Side-chain swaps in a nanobody designed against a bacterial nucleotidyltransferase domain

The target is a bacterial polymerase beta nucleotidyltransferase domain-containing protein, with the sequence: MLKTELCRDDDLIIETLRGALPDLAAIYRFGSTATGQAGKDSDVDIAVLPAAPLDPTFRWTLQERLAVALHRSVDLVDLLQASTVMRMQVLESAILLFDGGPAARLRFETAACSGYARLNEERRAILDQVRREGTVYGR

The starting nanobody, numbered sequentially rather than by an antibody scheme, is: QVQLQESGGGLVQAGGSLRLSCAASGSLSSIYVMGWYRQAPGKQREFVAISVGGLTSYAGSVKGRFTISRDNAKNTVYLQMNSLEPEDTAVYYCNVLRYRGDYWGQGTQVTVSA

In silico complex, binder last:
Amino acid sequence: MLKTELCRDDDLIIETLRGALPDLAAIYRFGSTATGQAGKDSDVDIAVLPAAPLDPTFRWTLQERLAVALHRSVDLVDLLQASTVMRMQVLESAILLFDGGPAARLRFETAACSGYARLNEERRAILDQVRREGTVYGR
Amino acid sequence: QVQLQESGGGLVQAGGSLRLSCAASGSLSSIYVMGWYRQAPGKQREFVAISVGGLTSYAGSVKGRFTISRDNAKNTVYLQMNSLEPEDTAVYYCNVLRYRGDYWGQGTQVTVSA
Repeated sequence: MLKTELCRDDDLIIETLRGALPDLAAIYRFGSTATGQAGKDSDVDIAVLPAAPLDPTFRWTLQERLAVALHRSVDLVDLLQASTVMRMQVLESAILLFDGGPAARLRFETAACSGYARLNEERRAILDQVRREGTVYGR
Repeated sequence: QVQLQESGGGLVQAGGSLRLSCAASGSLSSIYVMGWYRQAPGKQREFVAISVGGLTSYAGSVKGRFTISRDNAKNTVYLQMNSLEPEDTAVYYCNVLRYRGDYWGQGTQVTVSA
């Protein structure tokens, strides 16, 4: 029973989300509970890759159902609607709990990494222009 | 599209027991998330118990007194309520979470007299 409490939490997450969202491509746990830095009161950070974007009200409902089932605060992220930065934050620390659509998952992860690299190139170009223009005006 | 029918409510004296039932019908291929909530007059609806994939979880106020169980063949969830207290007086609602839907029954009244 000692290890079953942690397995039970992940099982509750998987069963709840699969029951409510039957065509999930992936479920991830991320953040401090995935990196081993969580305290007892830390939020449980969960991300899903669904077949279609979640209605915001339904996403909140799932988040609350998970919270009551786990007896902990839960943050549920819909990766189809997450920002480029948020997608990479999830993938950086993620533990894959469920792989329901490996092809769709791989396409998503590849696209998220490519989008993040492009955002960083855009930021760099903007910062370089500010530096040049500030230097040129010599103030 | 999901129809929920609660039964088993009624009037009982403190210390007594009741068993609530909720049958889900309609075009469901599977139901994994079924549960019970309750609402006392003038209060917000609160979580009581949930059954998902053979796993269960309870509100702290009912843990040890209430037991959720289910019959997957009948898509029915039960709530066995023991050692009832006046504070358990409420309308009890069955809930199903499935296919991007949040479905609720009409509720069944439970009244616990001192």

Every structure and effect described here is a prediction, and none rests on a binding measurement.

The first mutant, Y58Q in CDR2, is predicted to bind worse than the starting design, which remains the working design. Y58 only grazes target H71, so its contacts do not explain the loss, and the mutant cannot be placed reliably on the target.

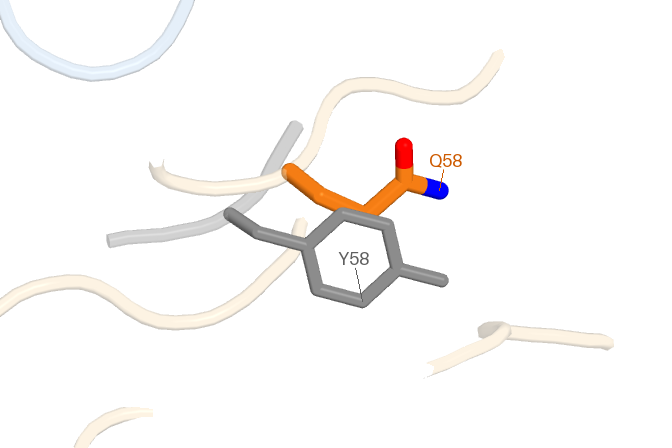
Y58Q, with no target residue near enough to draw; close-ups show old side chains in gray, new ones in orange and target residues in blue. Throughout, dashed lines are the polar contacts of just the one model drawn; some don't hold up in repeat predictions, and the text doesn't count them.

L97N in CDR3 gives a large predicted loss and is dropped. L97 rests against target F58 and R65, whereas the mutant has no dependable binding mode. A polar amide is probably a poor substitute for leucine beside an aromatic ring.

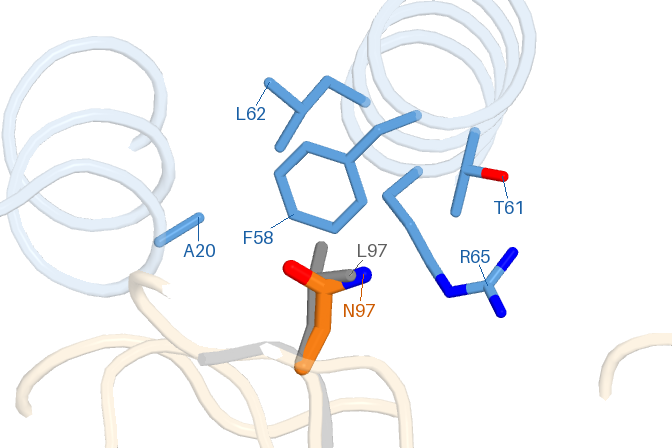
L97N overlaid on the earlier pose, with target A20, F58, T61, L62 and R65.

With Y99L, also in CDR3, the nanobody is predicted to bind much worse, and the swap is discarded. Y99 lies against target P22 and makes a backbone-to-backbone hydrogen bond with target A20. Leucine could in principle keep that bond, but the mutant's pose is too uncertain to show what changes.

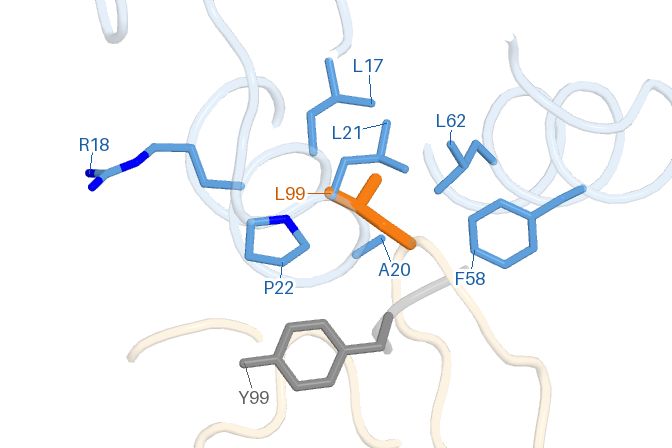
Y99L overlaid on the earlier pose, with target residues including A20, L21 and P22.

V52S in CDR2 brings a large predicted loss and is not kept. V52 sits against helical target residue E15. Serine offers less nonpolar surface, which may be why no convincing complex emerges.

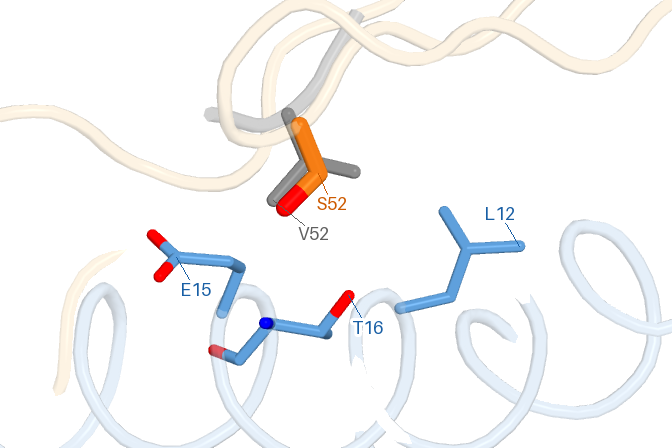
V52S overlaid on the earlier pose, with target L12, E15 and T16.

The CDR2 mutant S57N is predicted to bind worse and is set aside. S57 touches target A69 and hydrogen-bonds to its backbone and to target H71. Asparagine may have the wrong geometry for these bonds, although its placement is unresolved.

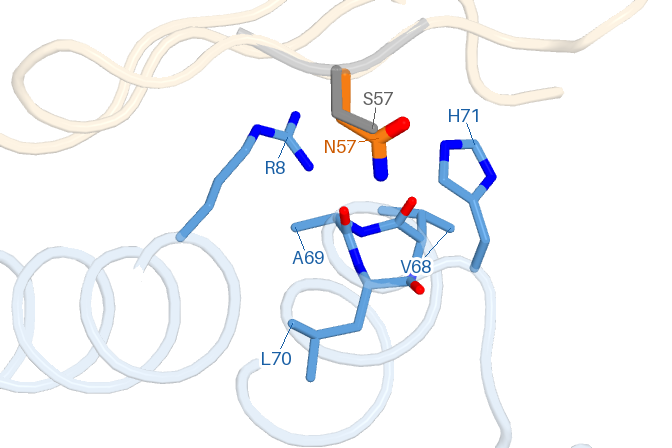
S57N overlaid on the earlier pose, with target R8, V68, A69, L70 and H71.

Combining Y32I in CDR1 with L97H yields a large predicted loss, and neither swap is retained. Y32 has no persistent target contact, while L97 covers target F58 and R65. Another polar replacement for the leucine is the likelier cause, but the swaps are not separated and the pose is unreliable.

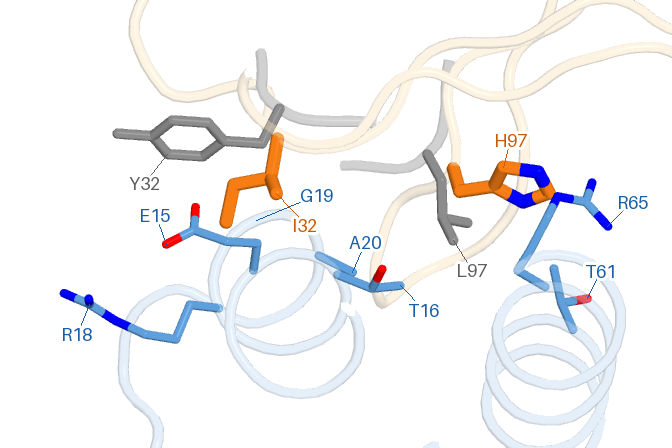
Y32I and L97H overlaid on the earlier pose, with target residues including E15, G19, T61 and R65.

L55T in CDR2 with R98E in CDR3 is predicted to bind much worse, leaving the working design unchanged. L55 leans on target D11 and L12, and R98 just brushes target G19 and A20. The mutant has no trustworthy pose, and either the smaller side chain at 55 or the charge reversal at 98 could be responsible.

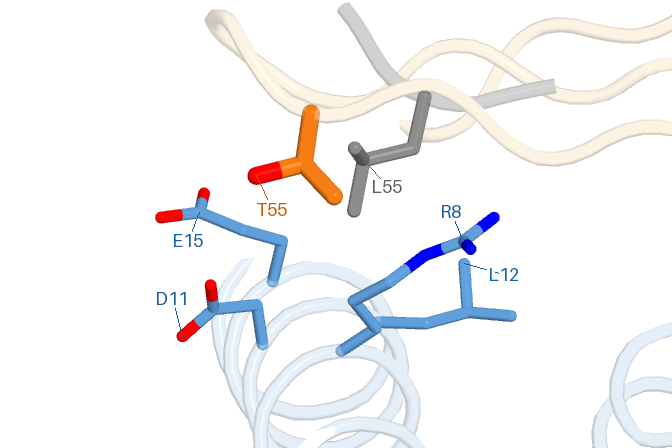
L55T, with target R8, D11, L12 and E15.

R98Y gives a predicted gain, and this mutant becomes the working design. Tyrosine skims target G19 and A20 as lightly as arginine does, so the contacts leave the gain unexplained.

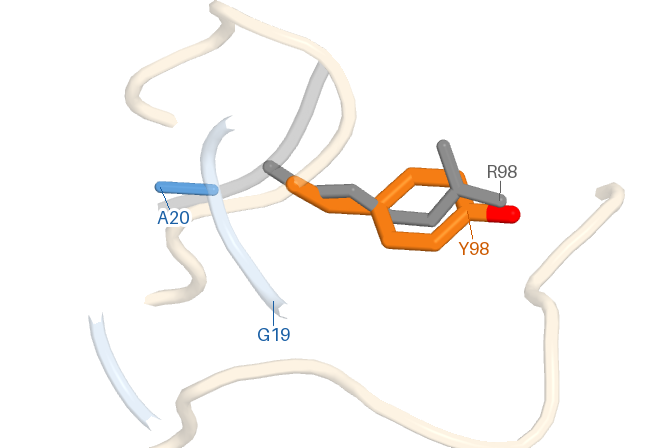
R98Y, with target G19 and A20.

A large predicted loss follows from V52F with L97V, and both are dropped. In the working design, V52 meets target E15 and T16, and L97 meets target F58 and R65. The mutant cannot be positioned with confidence. Phenylalanine may crowd the helix, or valine may fall short of the leucine's partners, suggesting that size matters as well as hydrophobicity.

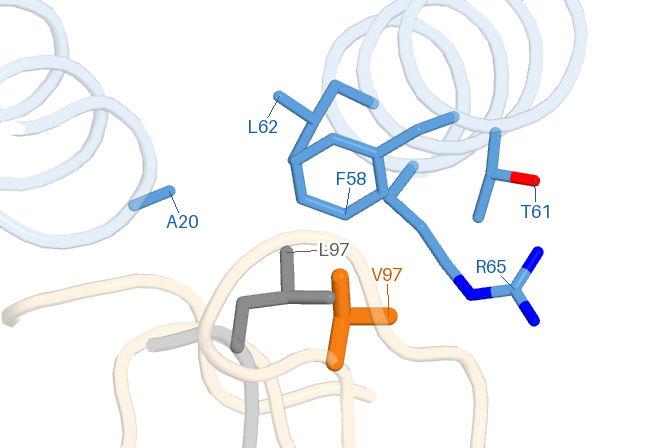
L97V, with target A20, F58, T61, L62 and R65.

Y32H with S57R is predicted to bind much better, and both swaps enter the working design. Where Y32 only grazes target G19, H32 sits against G19 and E15 and hydrogen-bonds to E15. R57 gives up the serine's bond to the target A69 backbone but still touches A69, and it adds a salt bridge to target D9 and contact with target L12. Elsewhere, binder V52 also reaches L12, while binder Y37 loses its hydrogen bond to target R65. Both new side chains find acidic partners, a plausible source of the gain, though their shares are unknown.

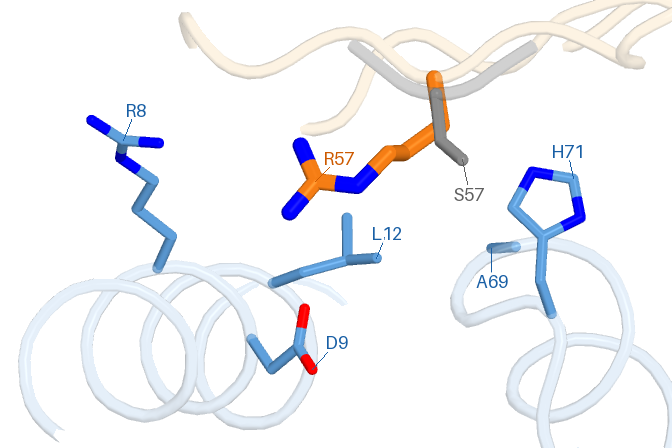
S57R, with target R8, D9, L12, A69 and H71.

R57S together with R100G in CDR3 produces a large predicted loss, so both arginines stay. S57 touches target A69 and hydrogen-bonds to target H71 and the V68 backbone, but the D9 salt bridge and L12 contact are gone. G100 keeps the backbone bond to target A20 while losing the arginine's contacts with target L21 and F58 and its hydrogen bonds to the A52 and P53 backbone. Binder Y37 regains its bond to R65 and binder Y99 shifts from P22 to G19, apparently without making up the difference.

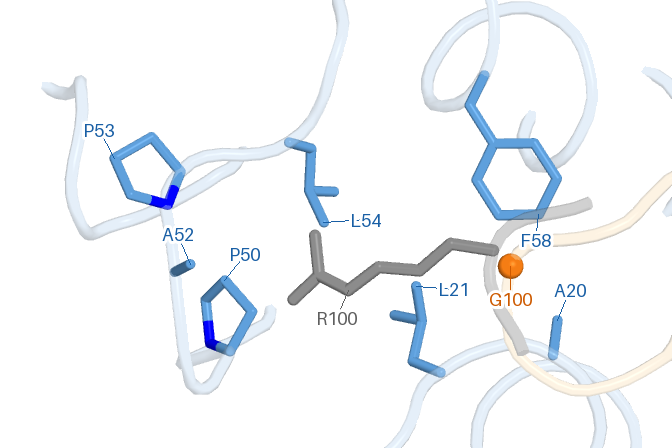
R100G, with target residues including A20, L21, A52, P53 and F58.

The CDR3 pair R100L and G101A is predicted to bind much worse and is not adopted. L100 retains the backbone bond to target A20 and touches target P22 and F58, but its side chain cannot hydrogen-bond to the target A52 and P53 backbone. Position 101 only brushes F58 with either residue. Binder L97 gains contact with target L62, while binder V33 and V52 lose G19 and T16, respectively. Nonpolar bulk seems not to replace the arginine's polar tip, though G101A may also restrict the loop.

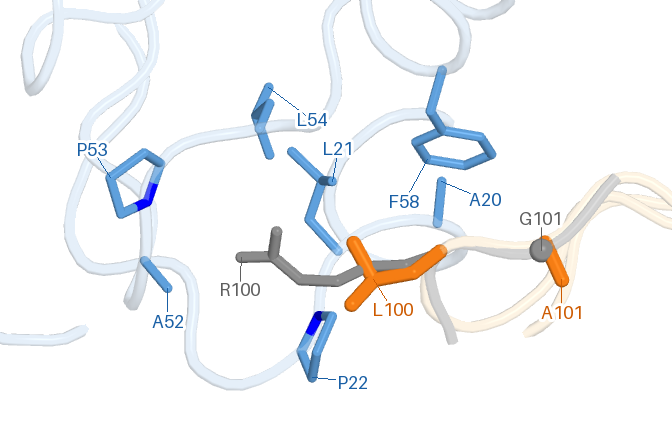
R100L and G101A, with target residues including A20, P22, A52, P53 and F58.

For R57I with D102I in CDR3, the outcome is a large predicted loss, and neither is kept. R57 pairs with target D9, while D102 pairs with target R65 and touches target T61. Isoleucine can form neither salt bridge, which may explain why the mutant has no well-defined pose.

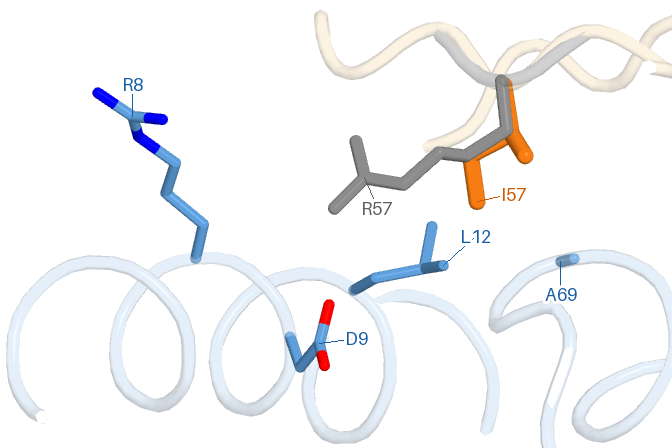
R57I overlaid on the earlier pose, with target R8, D9, L12 and A69.

S29F in CDR1 with Y99N gives a predicted gain, and the working design takes both. Position 29 has no lasting target contact before or after. N99 gives up the tyrosine's contact with target P22 and restores the backbone bond to target A20, which Y99 no longer holds at this stage. Binder R100 settles against target A52, losing its F58 contact and its bond to the P53 backbone. Asparagine may suit the loop's shape better than leucine or tyrosine, but a contribution from F29 cannot be excluded.

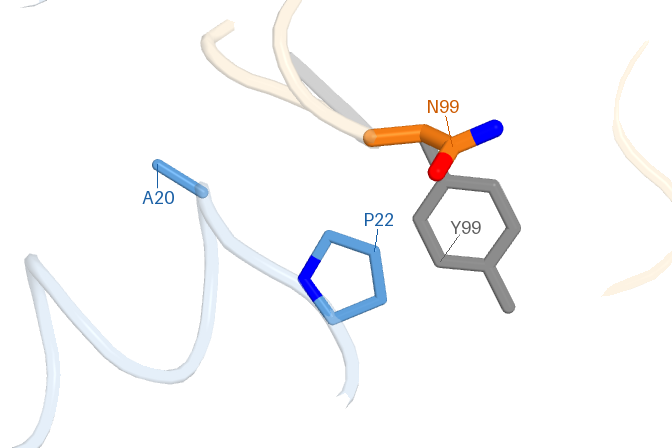
Y99N, with target A20 and P22.

R100A with G101L is predicted to bind much worse and is discarded. A100 keeps the backbone bond to target A20 and touches target F58, but loses the arginine's contacts with target P22 and A52 and its bond to the A52 backbone. L101, like glycine, makes only glancing contact with F58, and binder L55 slips off target E15. The missing arginine is again a likely cause, although it is never replaced alone.

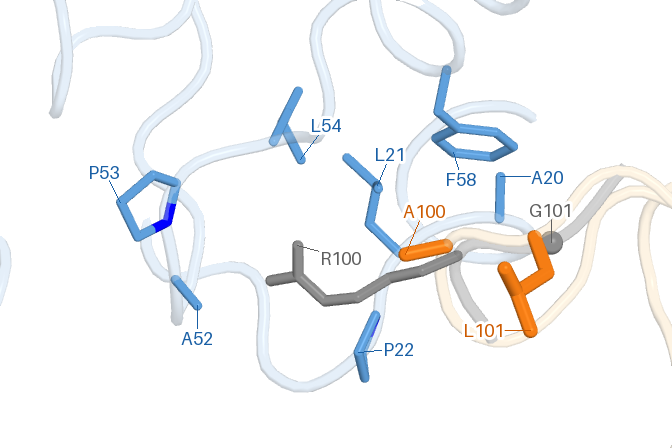
R100A and G101L, with target residues including A20, P22, A52 and F58.

The best design overall carries S29F, Y32H, S57R, R98Y and Y99N. It has a confidently modelled interface and is predicted to bind much better than the start. Its sequence is: QVQLQESGGGLVQAGGSLRLSCAASGSLFSIHVMGWYRQAPGKQREFVAISVGGLTRYAGSVKGRFTISRDNAKNTVYLQMNSLEPEDTAVYYCNVLYNRGDYWGQGTQVTVSA

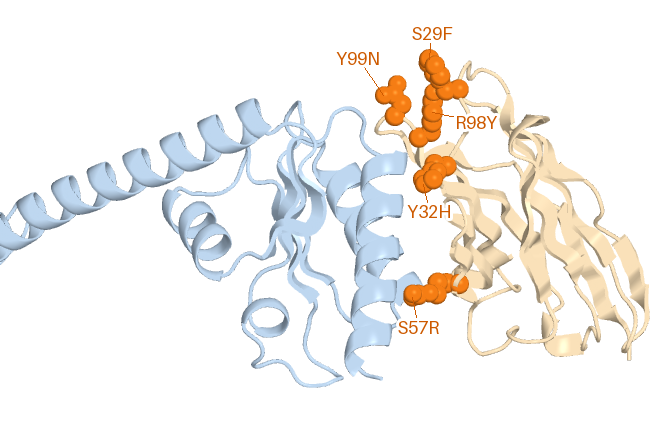
The final complex, with the target in pale blue, the binder in pale orange and side chains that differ from the start as orange spheres.

Along the target helix bearing D9, L12, E15 and T16, the predictions favor polar partners for the acids beside modest nonpolar side chains. Binder H32 bonds to E15, R57 bridges to D9 despite the nearby like charge of target R8, and V33, V52 and L55 cover the helix surface. Around target F58 and R65, they favor leucine at binder 97 and aspartate at 102, with N95 hydrogen-bonding to R65, framework Y37 and W104 lying against it, and F47 meeting target V68. Binder N99 and R100 hold the backbone of target A20, and the long arginine reaches the backbone of the A52 loop. Tyrosine is preferred at binder 58 and 98 for reasons the contacts do not reveal.

The predictions argue against serine at binder 52, asparagine at 57 or 97, and leucine at 99. With less certainty, because the swaps come in pairs, they also disfavor enlarging V52 or G101, shortening L55 or L97, placing glutamate at 98, and removing the charged side chains at 57, 100 and 102.